Side-chain variants of an antibody Fv directed at a cyanobacterial ArsR-type protein

The starting design was an antibody Fv modelled against an HTH arsR-type domain-containing protein from Cyanobacteriota. Its heavy-chain CDR-H2 loop lay against a hydrophobic patch of the target, CDR-H3 reached across the neighbouring strands, and the light chain added contacts through CDR-L1 and CDR-L3. All structures and effects described here were computed, and although plausible, they have not been verified by experiment.

Target sequence: MKRTLELNQLEKLADRFKILSEASRLQILQAICQDERSVSEICDRTKLNQANVSKHLQLLKSAGVVACRRVGICRYYRIIDLDLLDLCSRGDRQIEPES

Starting design: VH: EVQLVESGGGLVQPGGSLRLSCAASGFTSDDKYMNWVRQAPGKGLEWVGEISEGFLGITTHYAESVKGRFTISRDDSKNSLYLQMNSLKTEDTAVYYCARLLIIVDEDGNDHIFVDPWGQGTTVTVSS VL: DIVMTQTPLSLSVTPGQPASISCKSSQSVRNKFGENLLNWVLQKPGQSPQRLIYEASNRFSGVPDRFSGSGSGTDFTLKISRVEAEDVGVYYCMQLKKPYTFGQGTKLEIK

The two are predicted to dock like this:
């Protein structure tokens, strides 16, 4: 599998969380990997409902993985975890299932 | 108020090994990004590596000049950071500092990234 | 790796006079959110490095307001409006896009 380094890191993340709700959190992080996004934009990209997305963003914010910035009436979420951002900044690589 | 104190420096021959320690006083669970920086005699500062503990778990990164020879580890029960140096070369002679990279989120939700504090340094001499 | 180039490498200043130090990077040190990931640190004689400026222009608490930073992207400047004897030391710029790199340092001396 030609994606082993990136995929190994993603598999390690999945193992740490181990349930369907963990997969939803990874989908949300993937959606904001390249840019900050509003909840509605994250919902559009992940196809997850708003309650699910908001719940996971609050958990990630409480864990220091994301931050929320207000711009007018909108809230924008971005990744602040430096190792996760480093993974994202390799933007020509795709996050793909297993290696 | 957080202070970092390095120890374990000394004289070692080329090809030898040495383990440095960095103890934190007042260390908190927010100290996620710990770094080693070195300074050769009469020279500038050079980043050696980082150990982090975040969403991806424990992750290490190294400058190319030390990769494969140096290993950073941490022991959270002792609030301590370690640098294991193997296959030492004369160019590894330096004062070694530990330093914390910190992320703070302000009231408006903007994050700020900076290095604070710096340790006092410990001297490593690699000589015949 | 991003190369950080400081000029001058040595600076001798009469007390009370201004000083200016340039730091240029080989690539932008701005992250995707537009923040300049640039710190300035001071190493006084016989001491470890100490914090001075973060994000190119923000002074840390306790840093005198005679220190100011400016610039963005690849070109940065540290200015001291009125140099004092306690300002003697080596000034480094440091960029925080991994792998982290430093400028060569600028030694500030009093005439």

Residues are numbered sequentially along each chain. Much of the interface gathered around target residues I80 to L84. Heavy-chain Y33 and I103 met target L82, while heavy-chain S52 and light-chain K98 engaged target D83 through a hydrogen bond and a salt bridge, respectively. Each variant made one swap in the best design so far, the incumbent, and was compared with it.

The first swap, heavy-chain G109D, replaced a CDR-H3 glycine whose backbone hydrogen-bonded to target R78. Predicted binding was far weaker, and the variant could not be placed reliably on the target. Glycine allows backbone shapes that other residues disfavor, so the loop may have depended on that freedom or lacked room for a side chain.

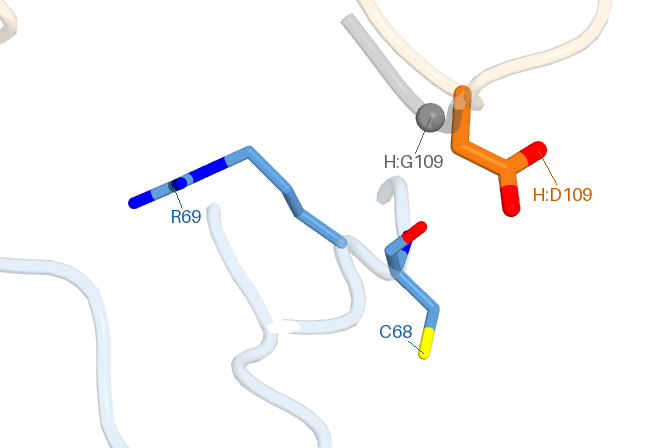
Heavy-chain G109D is overlaid on the incumbent's pose near target C68 and R69, with the old side chain gray, the new one orange and target residues blue. The close-ups each come from a single predicted structure, whose polar contacts are dashed; the text follows the consensus of the predictions, so the two can differ.

In CDR-H2, heavy-chain F55M exchanged a ring that nestled among target L26, L29, L60, V65 and L84, at a position whose backbone bonded to target D81. Predicted binding was essentially unchanged, and the incumbent stayed. Methionine kept the backbone bond but traded target L26 and L60 for I19 and L20, while heavy-chain K32 lost its bond to the backbone of target A63. The patch apparently did not require an aromatic ring.

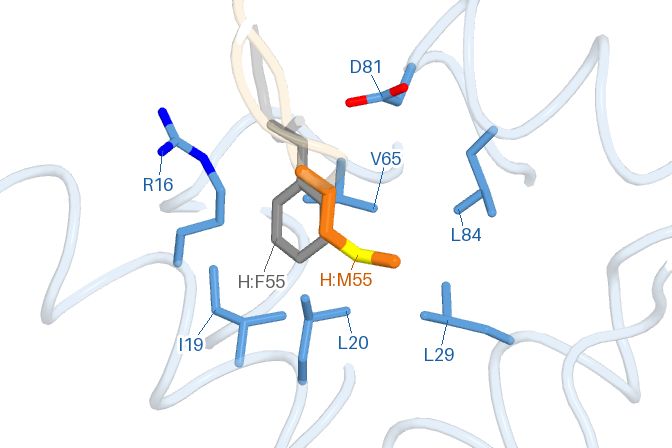
Heavy-chain F55M is shown with target R16, I19, L20, L29, V65, D81 and L84.

Heavy-chain F55H put a smaller, more polar ring in place of the same leucine-flanked phenylalanine. The predicted effect was neutral, and the swap was set aside. Histidine touched target I19, L20 and V65 and hydrogen-bonded to the backbones of target R16 and A63, but gave up the bond to D81. Contacts also shifted elsewhere, and gains and losses may have cancelled.

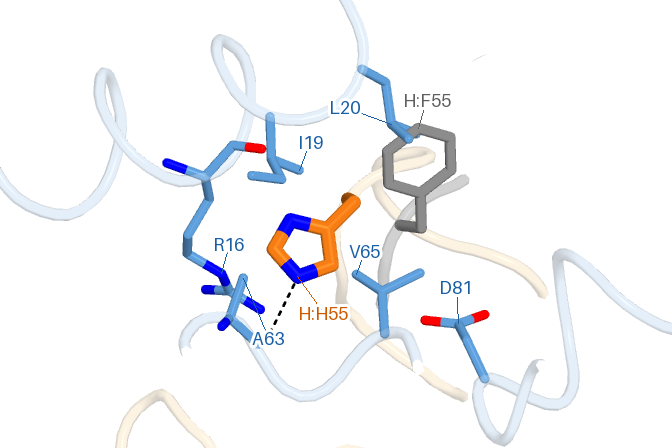
Heavy-chain F55H appears with target R16, I19, L20, A63, V65 and D81, the old binder laid onto the new pose.

Heavy-chain I103V removed a methyl group from a CDR-H3 residue resting on target I80 and L82. This variant was predicted to bind more tightly and became the incumbent. Valine retained both partners, and heavy-chain K32 gained a hydrogen bond to the backbone of target G64. The shorter side chain may have let the surfaces settle together more comfortably.

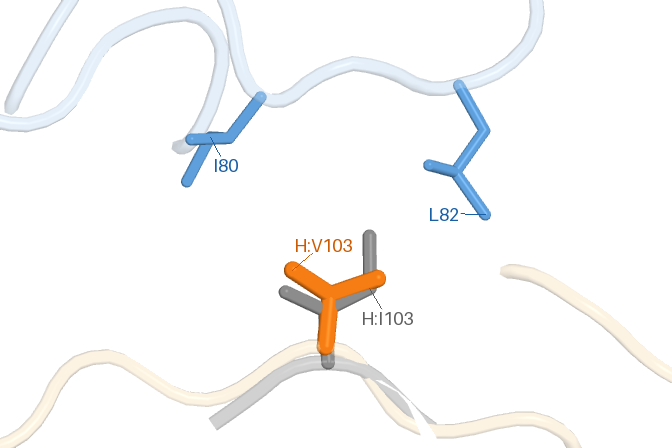
Heavy-chain I103V is drawn beside target I80 and L82.

In CDR-H1, heavy-chain Y33V replaced a tyrosine that both leaned on target L82 and hydrogen-bonded to its backbone. The predicted effect was strongly negative, with no dependable arrangement of the complex. Valine has neither the reach nor the hydroxyl of tyrosine and probably could serve neither role.

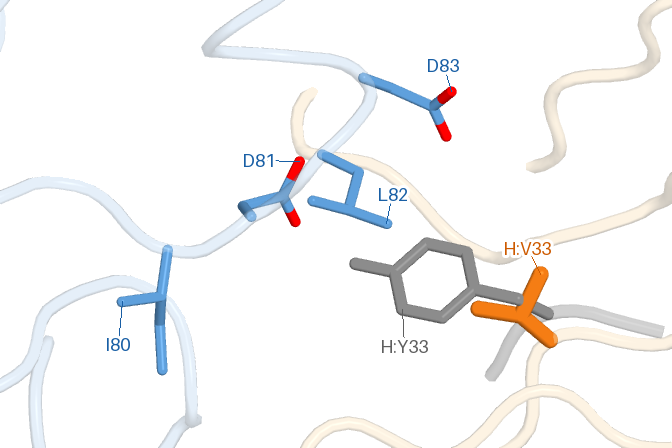
Heavy-chain Y33V is superimposed on the incumbent's pose with target I80, D81, L82 and D83.

Heavy-chain L101F enlarged a CDR-H3 leucine that only grazed target L82. The variant was predicted to bind far more weakly, and its position on the target was uncertain. That marginal contact does little to explain the result, though the ring may have crowded L82 or disturbed the antibody's own loops.

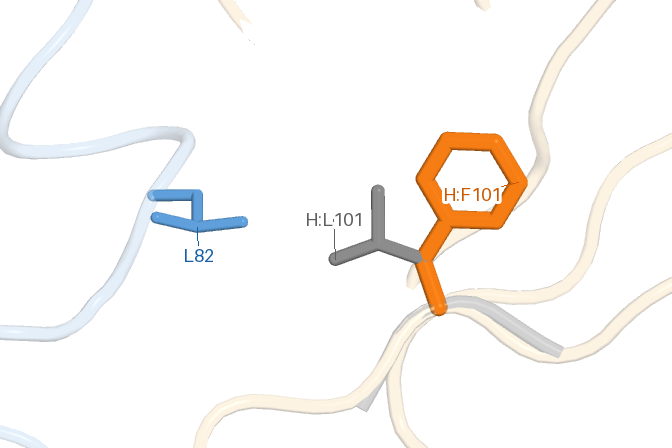
Heavy-chain L101F is laid onto the incumbent's pose beside target L82.

Heavy-chain D111Y substituted tyrosine for a CDR-H3 aspartate that formed a salt bridge with target R78 and touched I80. Predicted binding stayed level, so the swap was not kept. Tyrosine lay against both residues, and light-chain E35 now paired with target R78, although heavy-chain G109 lost its bond to that arginine. A charge at this position therefore seemed dispensable.

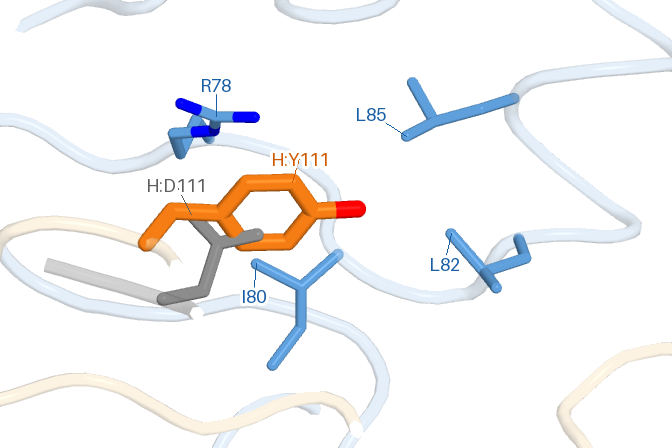
Heavy-chain D111Y is shown with target R78, I80, L82 and L85.

The CDR-H2 serine that hydrogen-bonded to target D83 was changed by heavy-chain S52H. Predicted binding was much weaker, and no trustworthy complex emerged. A small hydroxyl suits a close approach to a carboxylate, and the imidazole ring was probably too large for that space.

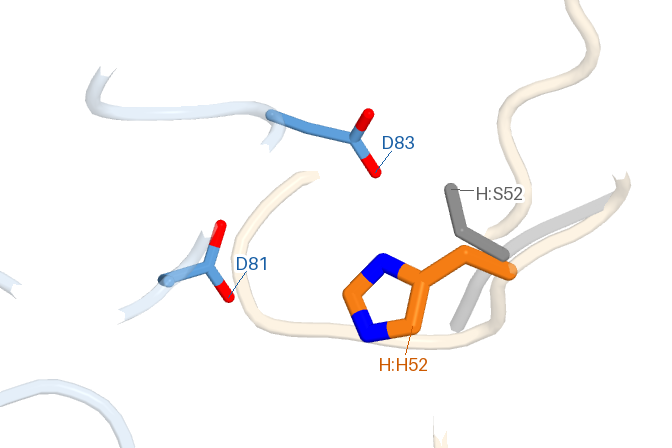
Heavy-chain S52H is overlaid on the incumbent's pose with target D81 and D83.

Light-chain K32S shortened a CDR-L1 lysine that bonded to the backbone of target C33 and lay along Q34. The swap made no appreciable difference to predicted binding and was dropped. Serine made no persistent contact with the target, suggesting that the lysine had contributed little overall.

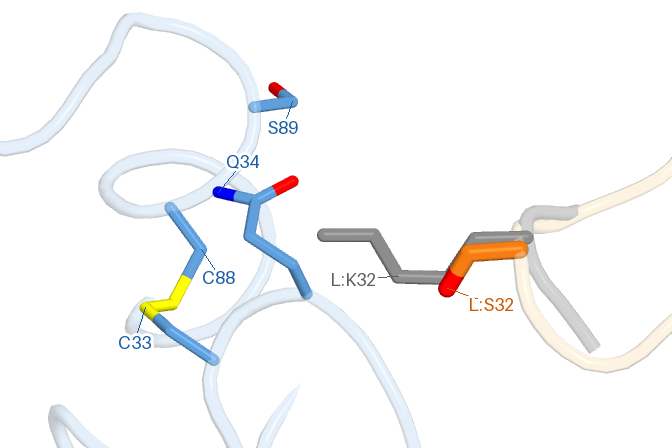
Light-chain K32S appears with target C33, Q34, C88 and S89.

Heavy-chain F55L returned to the phenylalanine among target L26, L29, L60, V65 and L84. The predicted effect was positive, and the swap joined I103V in the incumbent. Leucine contacted target I19, L20 and V65 and preserved the backbone bond to D81. Salt bridges appeared from heavy-chain framework D76 to target K12 and from light-chain E35 to target R78. Meanwhile, heavy-chain K32 lost its bonds to target A63 and G64, and heavy-chain V103 left target I80. Methionine and histidine had also reached I19 and L20, so those contacts alone cannot explain the gain. Leucine's compact, branched shape perhaps allowed better seating of the whole Fv.

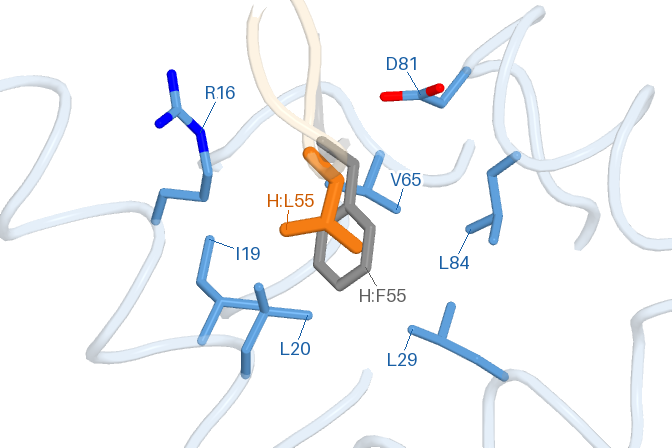
Heavy-chain F55L is drawn with target R16, I19, L20, L29, V65, D81 and L84, the old binder laid onto the new pose.

Heavy-chain D111V replaced the aspartate that still paired with target R78 and touched I80. Predicted binding was stronger, and this variant took over as incumbent. Valine rested on both residues, light-chain F33 reached target L85, and heavy-chain E50 no longer sat near the like charge of target D83. With light-chain E35 already pairing with the arginine, a small hydrophobic residue may have been more useful here than another acid. Tyrosine's neutral result could reflect its bulk or the different incumbent in which it was tested.

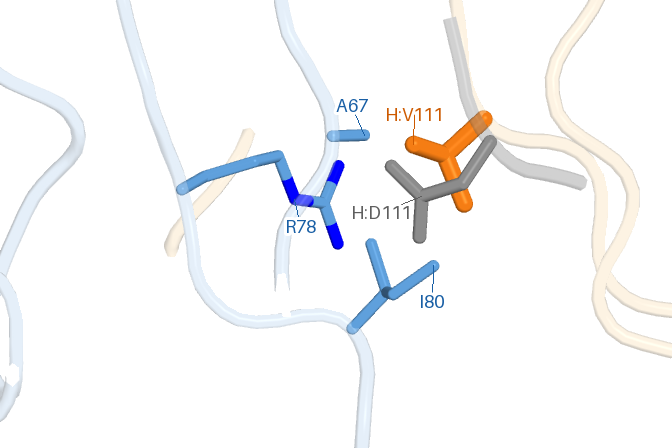
Heavy-chain D111V is shown with target A67, R78 and I80.

Light-chain Q27L altered a CDR-L1 glutamine that had no lasting contact with the target. The predicted effect was negligible, and glutamine was retained. Leucine likewise found no steady partner, presumably because the position lay outside the interface.

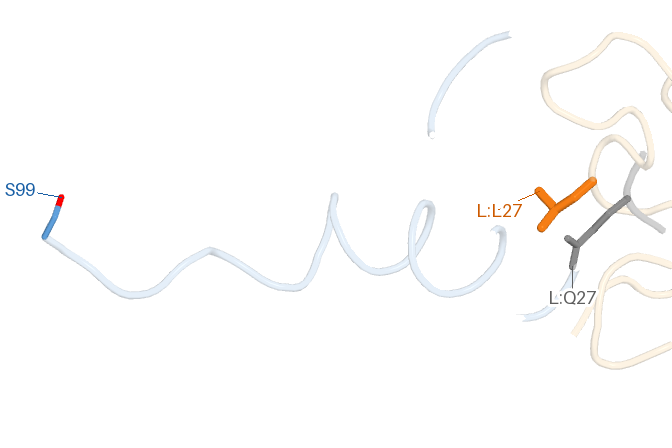
Light-chain Q27L is drawn with target S99.

Light-chain K32I placed a branched hydrocarbon where lysine met target C33 and Q34. The variant was predicted to bind about as tightly as the incumbent, which remained in place. Isoleucine kept the Q34 contact without the bond to C33, agreeing with the serine result that this bond seemed to matter little.

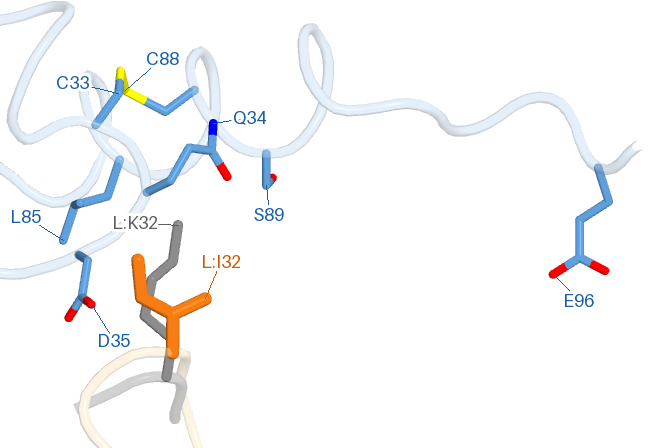
Light-chain K32I appears with target C33, Q34, D35, L85, C88, S89 and E96.

Heavy-chain V103W introduced an indole where valine touched target L82. Predicted binding became far weaker, and valine stayed. Tryptophan nevertheless reached target I80, L82 and L85, and other contacts formed, including a salt bridge from light-chain K98 to target D86, although heavy-chain V111 lost target I80. The contacts do not readily explain so large a penalty. Since valine had also outperformed isoleucine, bulk here probably strained the fit.

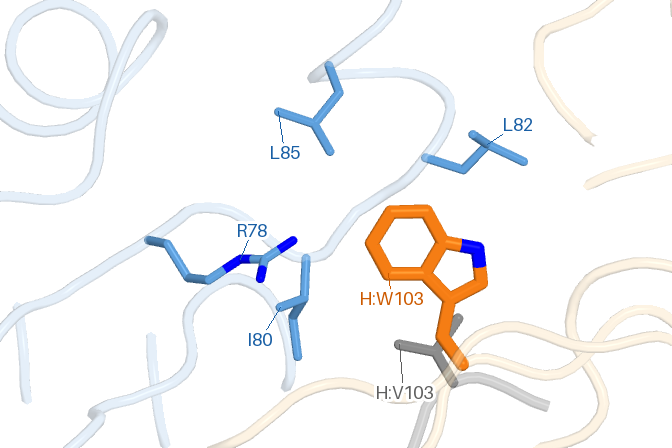
Heavy-chain V103W is shown with target R78, I80, L82 and L85.

Light-chain Q27M revisited the glutamine that lacked a steady target partner. Predicted binding was much the same, and the swap was not adopted. Like leucine, methionine formed no lasting contact, consistent with a peripheral position.

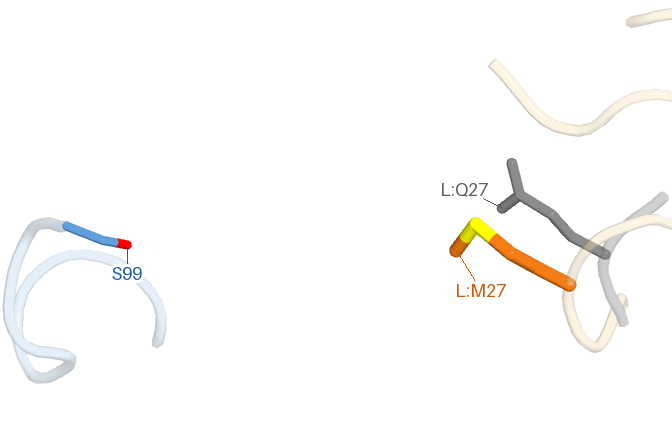
Light-chain Q27M is displayed with target S99.

The best design overall carried heavy-chain F55L, I103V and D111V. It was predicted to bind far more tightly than the starting design, and its interface was modelled with confidence.

Final design: VH: EVQLVESGGGLVQPGGSLRLSCAASGFTSDDKYMNWVRQAPGKGLEWVGEISEGLLGITTHYAESVKGRFTISRDDSKNSLYLQMNSLKTEDTAVYYCARLLVIVDEDGNVHIFVDPWGQGTTVTVSS VL: DIVMTQTPLSLSVTPGQPASISCKSSQSVRNKFGENLLNWVLQKPGQSPQRLIYEASNRFSGVPDRFSGSGSGTDFTLKISRVEAEDVGVYYCMQLKKPYTFGQGTKLEIK

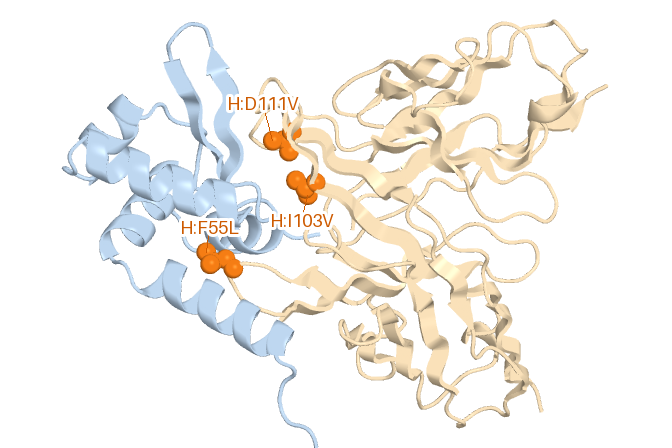
The final complex is shown with the target pale blue, the binder pale orange and the side chains that differ from the start as orange spheres.

Taken together, the predictions favored a close fit around target L82 and D83, with tyrosine at heavy-chain 33 and a small hydrogen-bonding serine at heavy-chain 52. They preferred modest aliphatic side chains nearby: leucine at heavy-chain 55 against target I19, L20 and V65, valine at heavy-chain 103 against target L82, and valine at heavy-chain 111 against target R78 and I80. Salt bridges to target K12, R78 and D83 accompanied this core, although those in the final design were not tested individually. Light-chain 27 and 32 tolerated the swaps tried but offered no gain. The changes to avoid were shortening heavy-chain Y33, replacing heavy-chain G109 with aspartate, and introducing bulky rings at heavy-chain 52, 101 or 103.